The target is 2-oxo-4-hydroxy-4-carboxy-5-ureidoimidazoline decarboxylase from unclassified Chloroflexota.

Target sequence: MPVALPPIDELDRLDTADFAGAMALVFEANPLLLERLARGRPFRSYAALIAAAREIVGRMSESERVALLASHPRIGSREAMSPASRREQGSASNAAIEDELSQLQDQYERTFGFRFVVFVNRRPRQAIVEVLRRRLNTTREIELATGIAEYLAICADRAGIGAV

Starting nanobody (VHH) binder, numbered sequentially along the chain: EVQLVESGGGLVQAGGSLRLSCAASGRTSSIFAMGWFRQAPGKERTFVARIYWKSGKAYYADSVKGRFTISRDNAKNTVYLQMNSLKPEDTAIYYCAAQGVNPGGYLGEYWGQGTQVTVSS

Here is the predicted structure of the unmutated complex.
């Protein structure tokens, strides 16, 4: 569980600027999602907060969902890795695996028009490459839905309630 | 990245006071909150105090409310923890933490190495 997240009753009492800052810890800097979540307070639990986010995202247009996925960092991006992510992923894998991962992510984005998103859940890079290969063999409609589900799983994990 | 350096820990008698400092350096422009956590021997790290960078609002654990005050100096990217009326149960390693959105828009969480506070009875 992330130690730095405020208790839910503190989150419910934050003014708007502080709420937006705290929610970026969980949901990234997505202003459309954050704006809509601010209107839904109070939440009495982080589970309720995540459920509200799921409802909001479920009502988003296709272009809004694509933008949501674009806010998430590419796998292997050094700039996007937090200290917690580095500990979860361990040491860097070999250069060939990293090159393949980069190439497959590029192919994914060319094929479907949006960012590949997956809840890594501490899996090694080879396992992620295999997931990416399998997901390249699906349709755009399925992949947009899958990516959104993976994004929400990441958010739930960051909020300390576990992926659904 | 962001680096945090704590200072001001030490040994103090019960009823005494200490002031901790935490200076943040590196890419600090996206920090939205800083705070203090503590870890007593054999126990998990627990929240002490948090201050939000833009509003300046402060929040405290119930166990320290009224005795501890967190404050900030935005020009120096530094937070302070004034600890008054110290009790032996305040003995712990005190960690500074900072939270922000990194340049790519992703979550960043940064921790200092900790400073020991020991309160003798």
């Amino acid at each position: 569980m992330p130690v730095a997240l405020p208790p839910i009753d503190e989150l419910d009492r934050l003014d708007t600027a502080d709420f937006a800052g705290a929610m970026a810890l969980v949901f990234e800097a997505n202003p459309l999602l954050l704006e809509r979540l601010a209107r839904g307070r109070p939440f009495r639990s982080y589970a309720a907060l995540i459920a509200a986010a799921r409802e909001i995202v479920g009502r988003m247009s296709e272009s809004e969902r694509v933008a949501l996925l674009a806010s998430h960092p590419r796998i292997g991006s050094r700039e996007a890795m937090s200290p917690a992510s580095r500990r979860e992923q361990g040491s860097a894998s070999n250069a060939a695996i990293e090159d393949e991962l980069s190439q497959l992510q590029d192919q994914y984005e060319r094929t479907f028009g949006f960012r590949f998103v997956v809840f890594v859940n501490r899996r090694p890079r080879q396992a992620i490459v295999e997931v990416l290969r399998r997901r390249l063999n699906t349709t755009r409609e399925i992949e947009l839905a899958t990516g959104i589900a993976e994004y929400l799983a990441i958010c739930a994990d960051r909020a300390g309630i576990g992926a659904v | 990245e962001v680096q945090l350096v704590e200072s001001g820990g030490g040994l103090v008698q019960a009823g005494g006071s200490l002031r901790l400092s935490c200076a943040a350096s590196g890419r600090t422009s996206s920090i939205f909150a800083m705070g203090w956590f503590r870890q007593a021997p054999g126990k998990e790290r627990t929240f002490v105090a948090r201050i939000y960078w833009k509003s300046g609002k402060a929040y405290y654990a119930d166990s320290v409310k009224g005795r501890f005050t967190i404050s900030r100096d935005n020009a120096k990217n530094t937070v302070y923890l004034q600890m008054n009326s110290l009790k032996p149960e305040d003995t712990a390693i005190y960690y500074c933490a900072a939270q922000g959105v990194n340049p790519g828009g992703y979550l960043g969480e940064y921790w200092g190495q900790g400073t020991q506070v020991t309160v003798s009875s």

Every structure and binding outcome here comes from computation, not measurement.

## Trial 1: R50Q+G105R

Is the R50Q+G105R variant's predicted binding stronger or weaker than that of the starting binder, the current parent sequence?

Weaker. Binder R50, in CDR2, forms a salt bridge with target E10, while G105, in CDR3, grazes target A29. The variant cannot be placed reliably on the target. Losing the charge pair is a plausible cause, but this trial cannot separate the substitutions. Neither is kept.

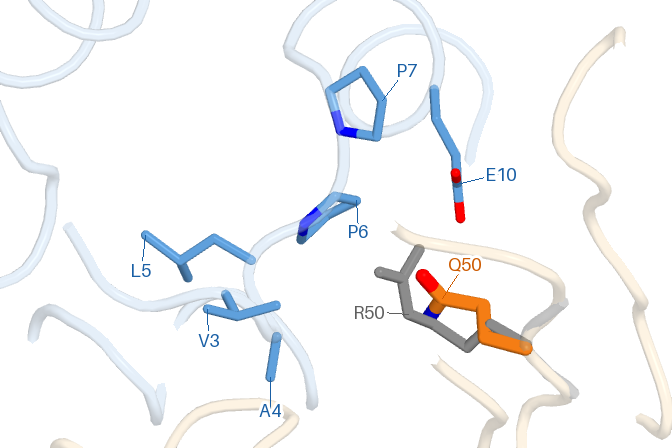
R50Q overlaid on the parent pose near target P6, P7 and E10, with the old side chain gray, the new one orange and target residues blue. Only one of the repeated predictions is pictured each time, with dashes for its possible hydrogen bonds; only those that persist from model to model count as bonds in the text.

## Trial 2: Y59L

Is it correct to say that Y59L outperforms the parent sequence in modelled binding?

No, it underperforms. In the binder's CDR2, Y59 rests against target E10 and L14; with leucine, the binding geometry becomes uncertain. Hydrophobic character alone may not replace the broad face of the ring. Y59 stays.

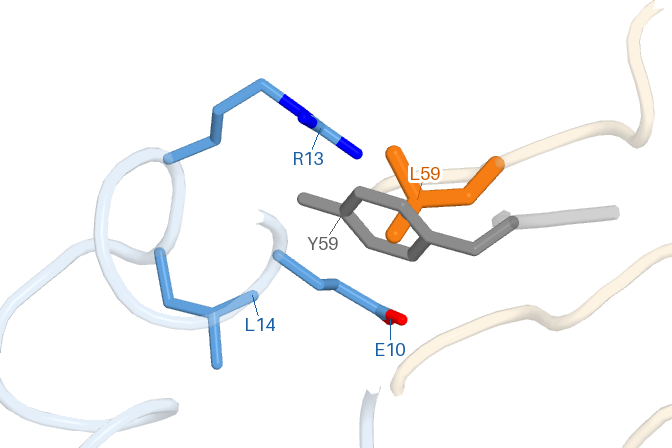
Y59L beside target E10, R13 and L14.

## Trial 3: G104A

Before G104A goes on the order sheet, is it expected to hurt binding?

No, it is essentially neutral. Binder G104, in CDR3, has no consistent target contact to lose. The variant's placement is uncertain, so what the added methyl group does is unclear. The substitution is not adopted.

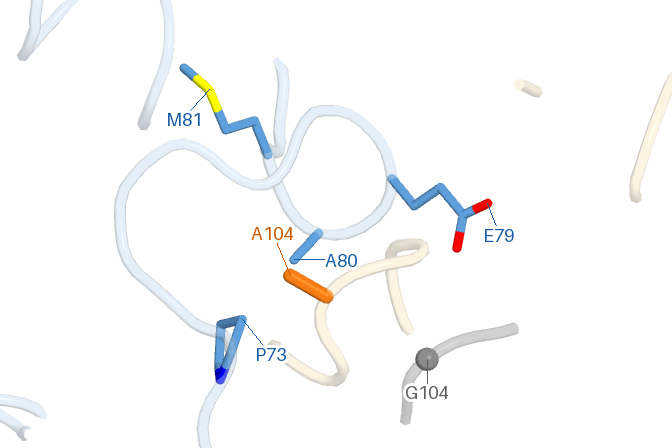
G104A overlaid on the parent pose near target P73, E79, A80 and M81.

## Trial 4: Y106T+L107M

Which word fits the predicted binding of Y106T+L107M: stronger or weaker?

Neither; it is about equal. In CDR3, binder Y106 lies against target E28, P73 and A80, whereas threonine hydrogen-bonds to the A80 backbone. Methionine keeps binder L107's contact with target L25 and adds A24. These gains may offset the lost ring packing. The parent sequence stands.

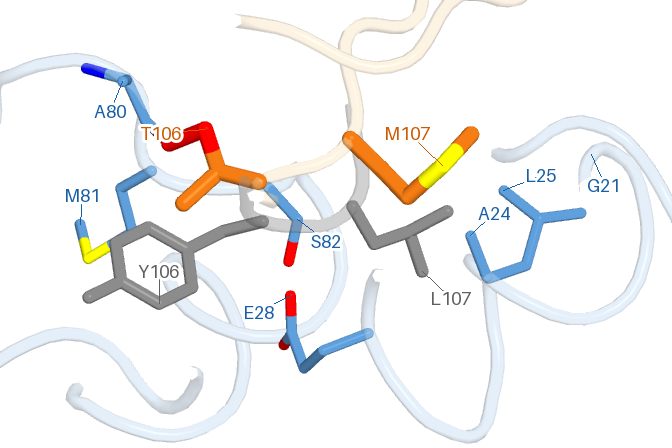
Y106T+L107M near target A24, L25, E28 and A80.

## Trial 5: Y59R

Is Y59R predicted to outperform the parent sequence?

No, it falls short. Arginine replaces the binder ring that covers target E10 and L14, and no dependable complex emerges. A positive charge might seem suited to E10, but the losses with both leucine and arginine suggest that tyrosine's shape matters here. Y59 is retained.

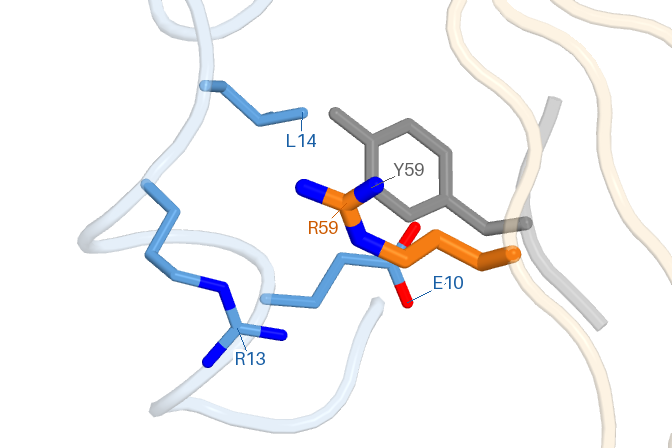
Y59R beside target E10, R13 and L14.

## Trial 6: R50V

If R50V were ordered, should we expect binding to suffer?

Yes, predicted binding suffers. Short, uncharged valine cannot reproduce binder R50's salt bridge to target E10, and the variant finds no convincing position. With no accompanying substitution, this trial points to the value of the arginine itself, which stays.

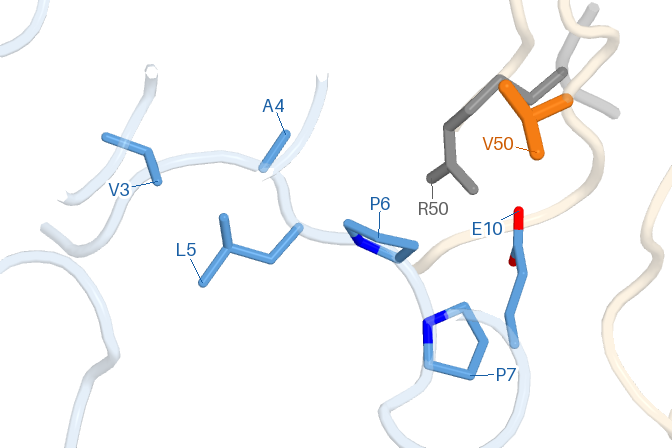
R50V near target A4, P6, P7 and E10.

## Trial 7: Y52F

Does Y52F make modelled binding stronger or weaker?

Weaker. Binder Y52, in CDR2, hydrogen-bonds to target E10 and sits against L14 and D18. Phenylalanine lacks only the hydroxyl, yet the variant has no reliable pose, suggesting that the hydrogen bond helps anchor the binder. Y52 is kept.

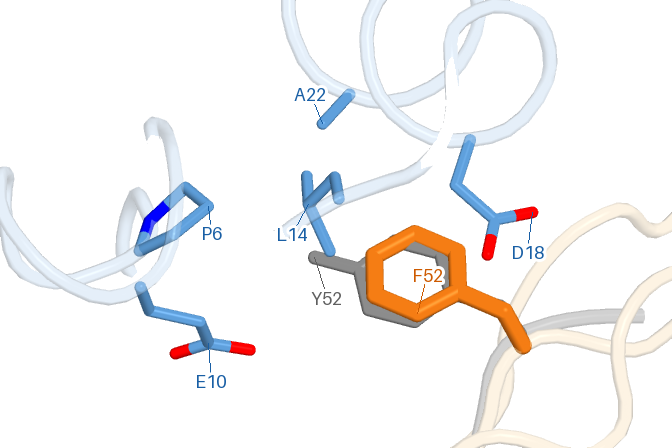
Y52F beside target E10, L14 and D18.

## Trial 8: S55T

Would it be fair to say that S55T beats the parent sequence in predicted binding?

No, performance is on par. Binder S55, in CDR2, hydrogen-bonds to target D18. Threonine also carries a hydroxyl and might do likewise, although its modelled position is too uncertain to tell. S55 remains.

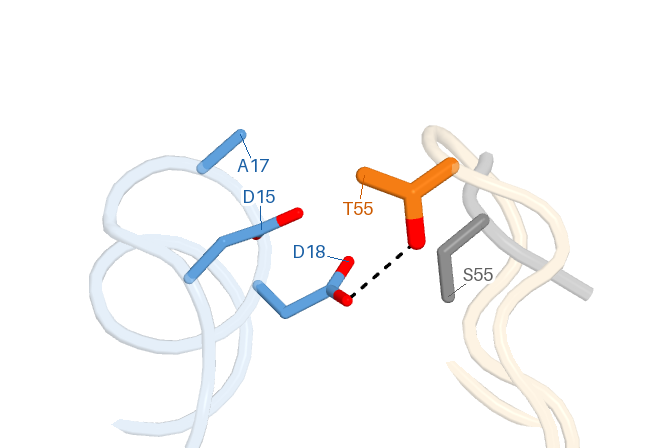
S55T near target D15, A17 and D18.

## Trial 9: F32Q+L107G

Before ordering F32Q+L107G, should we expect a cost to binding?

No, the pair is predicted to help. In CDR1, binder F32 contacts target G21, A22 and L25, of which glutamine keeps only G21. In CDR3, binder L107 presses against target L25, while glycine merely brushes A24 and L25.

Elsewhere, binder Q99 gains hydrogen bonds to the backbone of target G21 and A22, and binder K57 loses its salt bridge with target D15. Removing bulk may let CDR3 settle differently, though neither substitution can be credited alone. Both enter the parent sequence.

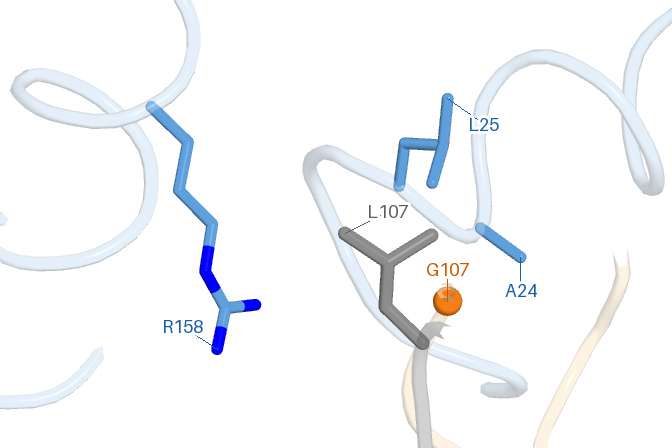
L107G near target A24, L25 and R158.

## Trial 10: Q99L

Stronger or weaker: how does Q99L's computed binding compare with that of the new parent sequence?

Stronger. Binder Q99, in CDR3, hydrogen-bonds to the backbone of target G21 and A22 and lies against A22 and L25. Leucine gives up those bonds and nestles against target A4 and L25. This nonpolar patch seems to reward hydrophobic packing more than polar bonding. Q99L is carried forward.

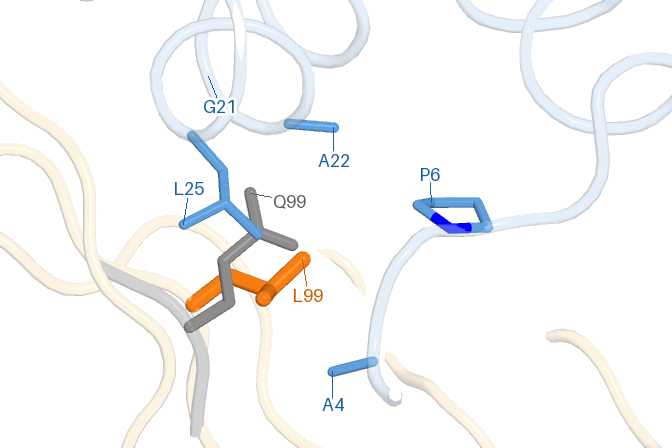
Q99L among target A4, G21, A22 and L25.

## Trial 11: K54L+L99F+G108D

Does K54L+L99F+G108D outperform the parent sequence in the predictions?

No, it underperforms. Before and after, binder position 54 in CDR2 only skims target A17 and D18, and position 108 in CDR3 only skims L25. Binder F99 adds target A22 to leucine's contacts, but framework residue F37 loses its contact with target A4. The larger ring may crowd the patch, or aspartate may sit poorly beside nonpolar L25. None of the substitutions is kept.

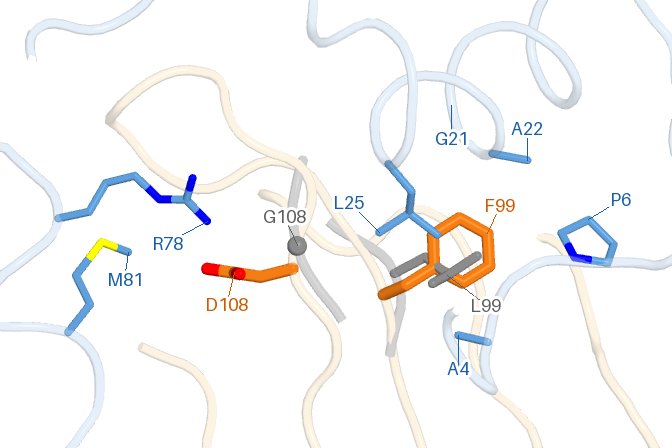
L99F+G108D near target A4, A22, L25 and M81.

## Trial 12: G108L

Would putting G108L on the order sheet mean accepting weaker predicted binding?

No, it is essentially neutral. Binder G108 lightly touches target L25, whereas leucine reaches target S82. The new contact brings no clear advantage by itself, and the parent sequence is unchanged.

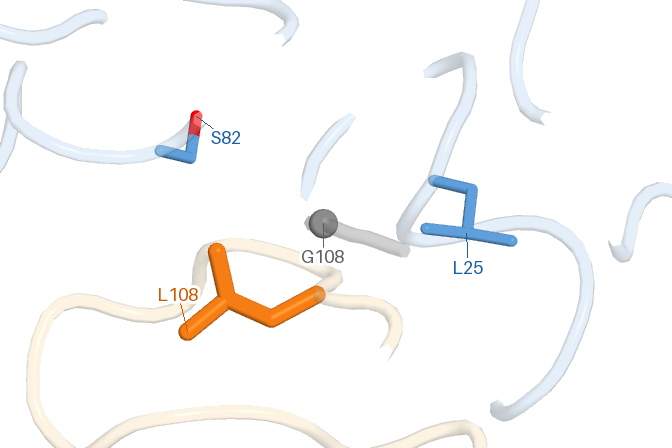
G108L with target L25 and S82.

## Trial 13: S55F+G105V+Y106R

Is S55F+G105V+Y106R expected to bind more strongly or more weakly?

Far more weakly. Binder F55 trades serine's hydrogen bond to target D18 for packing against D15 and A17, and binder K54 also settles against A17. In CDR3, G105's backbone bond to the backbone of target A29 disappears. So do binder Y106's contacts with target P73, E79 and S82, including a bond to the E79 backbone. Neither new CDR3 residue holds a consistent contact. Disrupting both loops probably explains the large loss, and the variant is dropped.

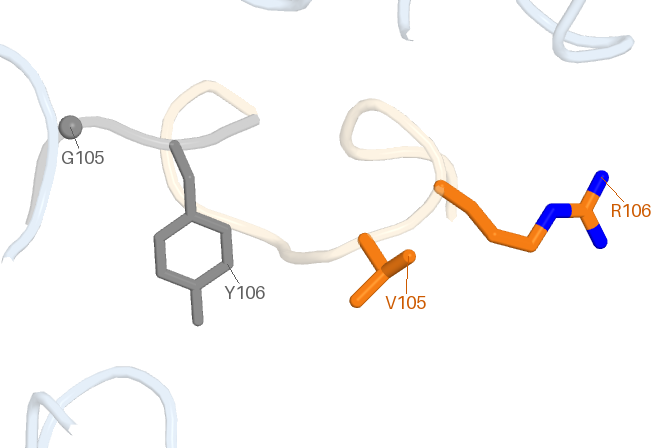
G105V+Y106R with the old binder overlaid on the new pose and no target residue close enough to draw.

## Trial 14: Y106L

Is it correct that Y106L improves on the parent sequence's modelled binding?

No, the two are on par. Leucine at binder position 106 keeps the contact with target P73 but gives up those with E79 and S82, including the hydrogen bond. The tyrosine therefore appears replaceable, though it stays in the parent sequence.

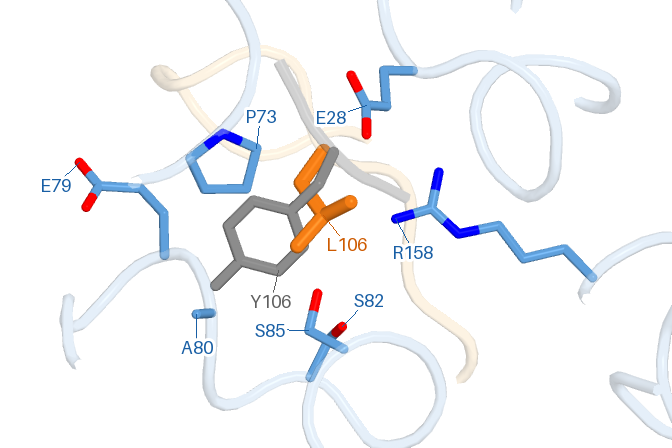
Y106L near target P73, E79, S82 and R158.

## Trial 15: Y106L+G108L+E109V

Before Y106L+G108L+E109V is ordered, is it predicted to hurt binding?

No, it is predicted to help greatly. All three substitutions lie in CDR3. Binder L106 exchanges tyrosine's contacts for glancing ones, including with target P73, E79 and R158, while binder L108 reaches target S82. Binder E109 contacts target P2 and A4 and hydrogen-bonds to the V3 and A4 backbone; valine instead fits against A4 and L25. Binder N102 gains a bond to the target E79 backbone, and binder L99 loses contact with A4.

Y106L and G108L are each neutral alone, so the gain presumably comes from E109V or from the combination. Valine plausibly suits this nonpolar patch better than a charged glutamate, but it is not tested alone. All three are carried forward.

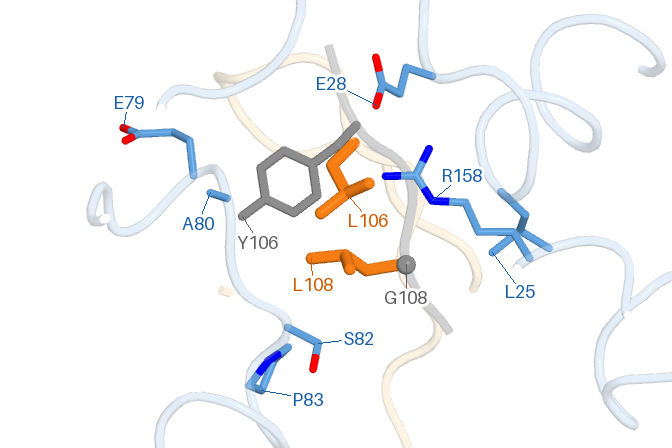
Y106L+G108L near target L25, E79, S82 and R158.

## Trial 16: L99E+G104A+L106R

Which describes the computed binding of L99E+G104A+L106R: stronger or weaker?

Far weaker. Binder L99 sits against target A22 and L25, whereas glutamate hardly reaches A4 and L25. Binder R106 replaces a loosely contacting leucine and brings a positive charge close to target R158. Binder A104 does meet target P73 and E79 more closely than glycine, and binder R50 gains a bond to the target A4 backbone. Charge repulsion and lost hydrophobic packing probably outweigh these gains. The parent sequence stands.

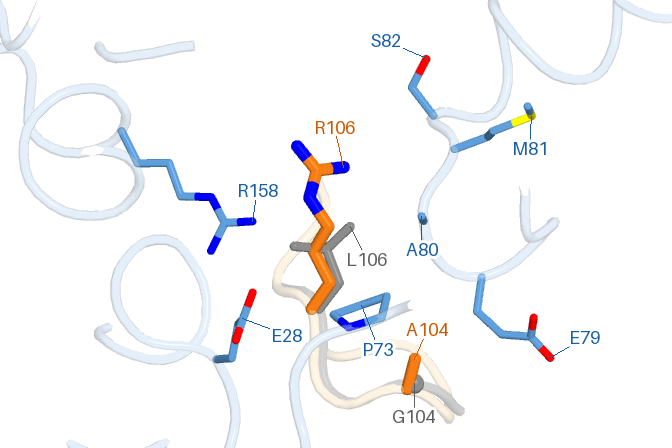
G104A+L106R near target P73, E79 and R158.

## Trial 17: Y52T+L99I

Can Y52T+L99I be said to outperform the parent sequence in predicted binding?

No, it falls far behind. Threonine is probably too short to replace binder Y52's hydrogen bond to target E10 and its packing against E10, L14 and D18. Isoleucine branches differently from binder L99 and may fit target A22 and L25 less well. No trustworthy complex is available to check either idea, and neither substitution is kept.

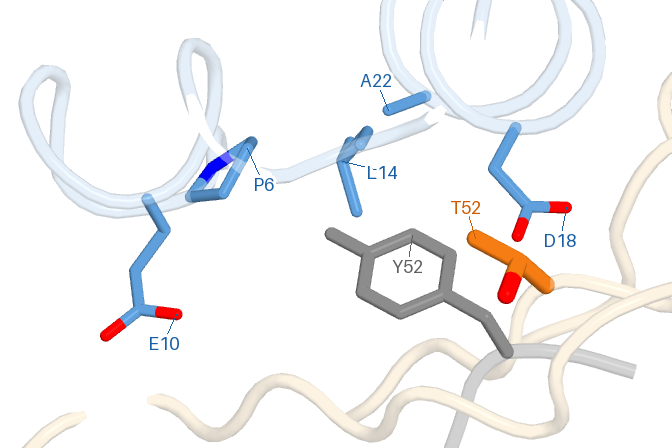
Y52T beside target E10, L14 and D18.

## Trial 18: L106R+G107I

If L106R+G107I goes on the order sheet, is binding expected to suffer?

Yes, severely. Binder L106 lies near target R158, and binder G107 forms a backbone-to-backbone hydrogen bond with target A24. Arginine may be repelled, and bulky isoleucine may block the close backbone approach, but the variant's placement is too uncertain to confirm this. The parent sequence is retained.

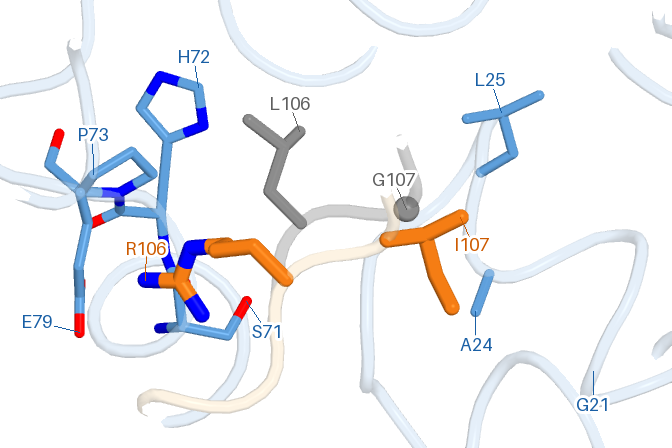
L106R+G107I near target A24, L25, P73 and E79.

## What the predictions favor

The best design carries F32Q+Q99L+Y106L+L107G+G108L+E109V. It has a confidently modelled interface and is predicted to bind far better than the starting nanobody.

Final sequence: EVQLVESGGGLVQAGGSLRLSCAASGRTSSIQAMGWFRQAPGKERTFVARIYWKSGKAYYADSVKGRFTISRDNAKNTVYLQMNSLKPEDTAIYYCAALGVNPGGLGLVYWGQGTQVTVSS

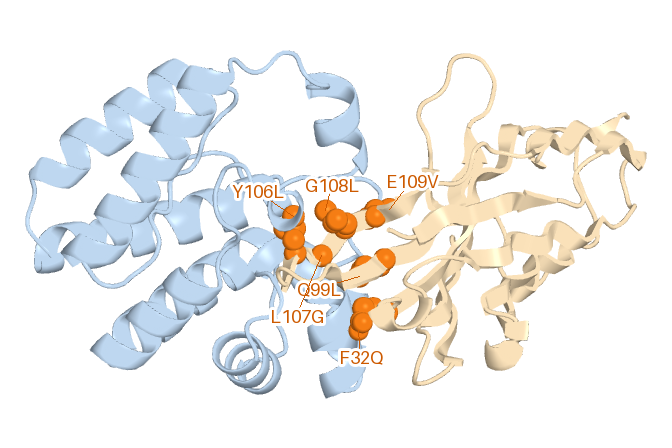
The final complex, with the target pale blue, the binder pale orange and side chains that differ from the start as orange spheres.

The predictions favor an intact CDR2 anchor around target E10: binder R50 for the salt bridge, Y52 for its hydroxyl and ring, and Y59 for aromatic packing across target E10, R13 and L14. Binder S55 bonds to target D18, and threonine appears tolerated there.

In CDR3, they favor moderately sized nonpolar side chains, with binder L99 and V109 covering the patch formed by target A4, A22 and L25. Framework residues F37 and W111 meet target V3 nearby. Binder G105 and G107 bond through their backbones to target A29 and A24, which argues for keeping both small in this design. Binder N102, L108 and Y110 extend the interface to target E79, S82 and P83, while position 106 accepts several uncharged side chains.

The predictions argue against removing binder R50's charge, Y52's hydroxyl or Y59's ring. Arginine at binder position 106, a charge or large ring at 99, and added bulk at 105 or 107 also look best avoided in the final design, although that evidence comes only from combined substitutions.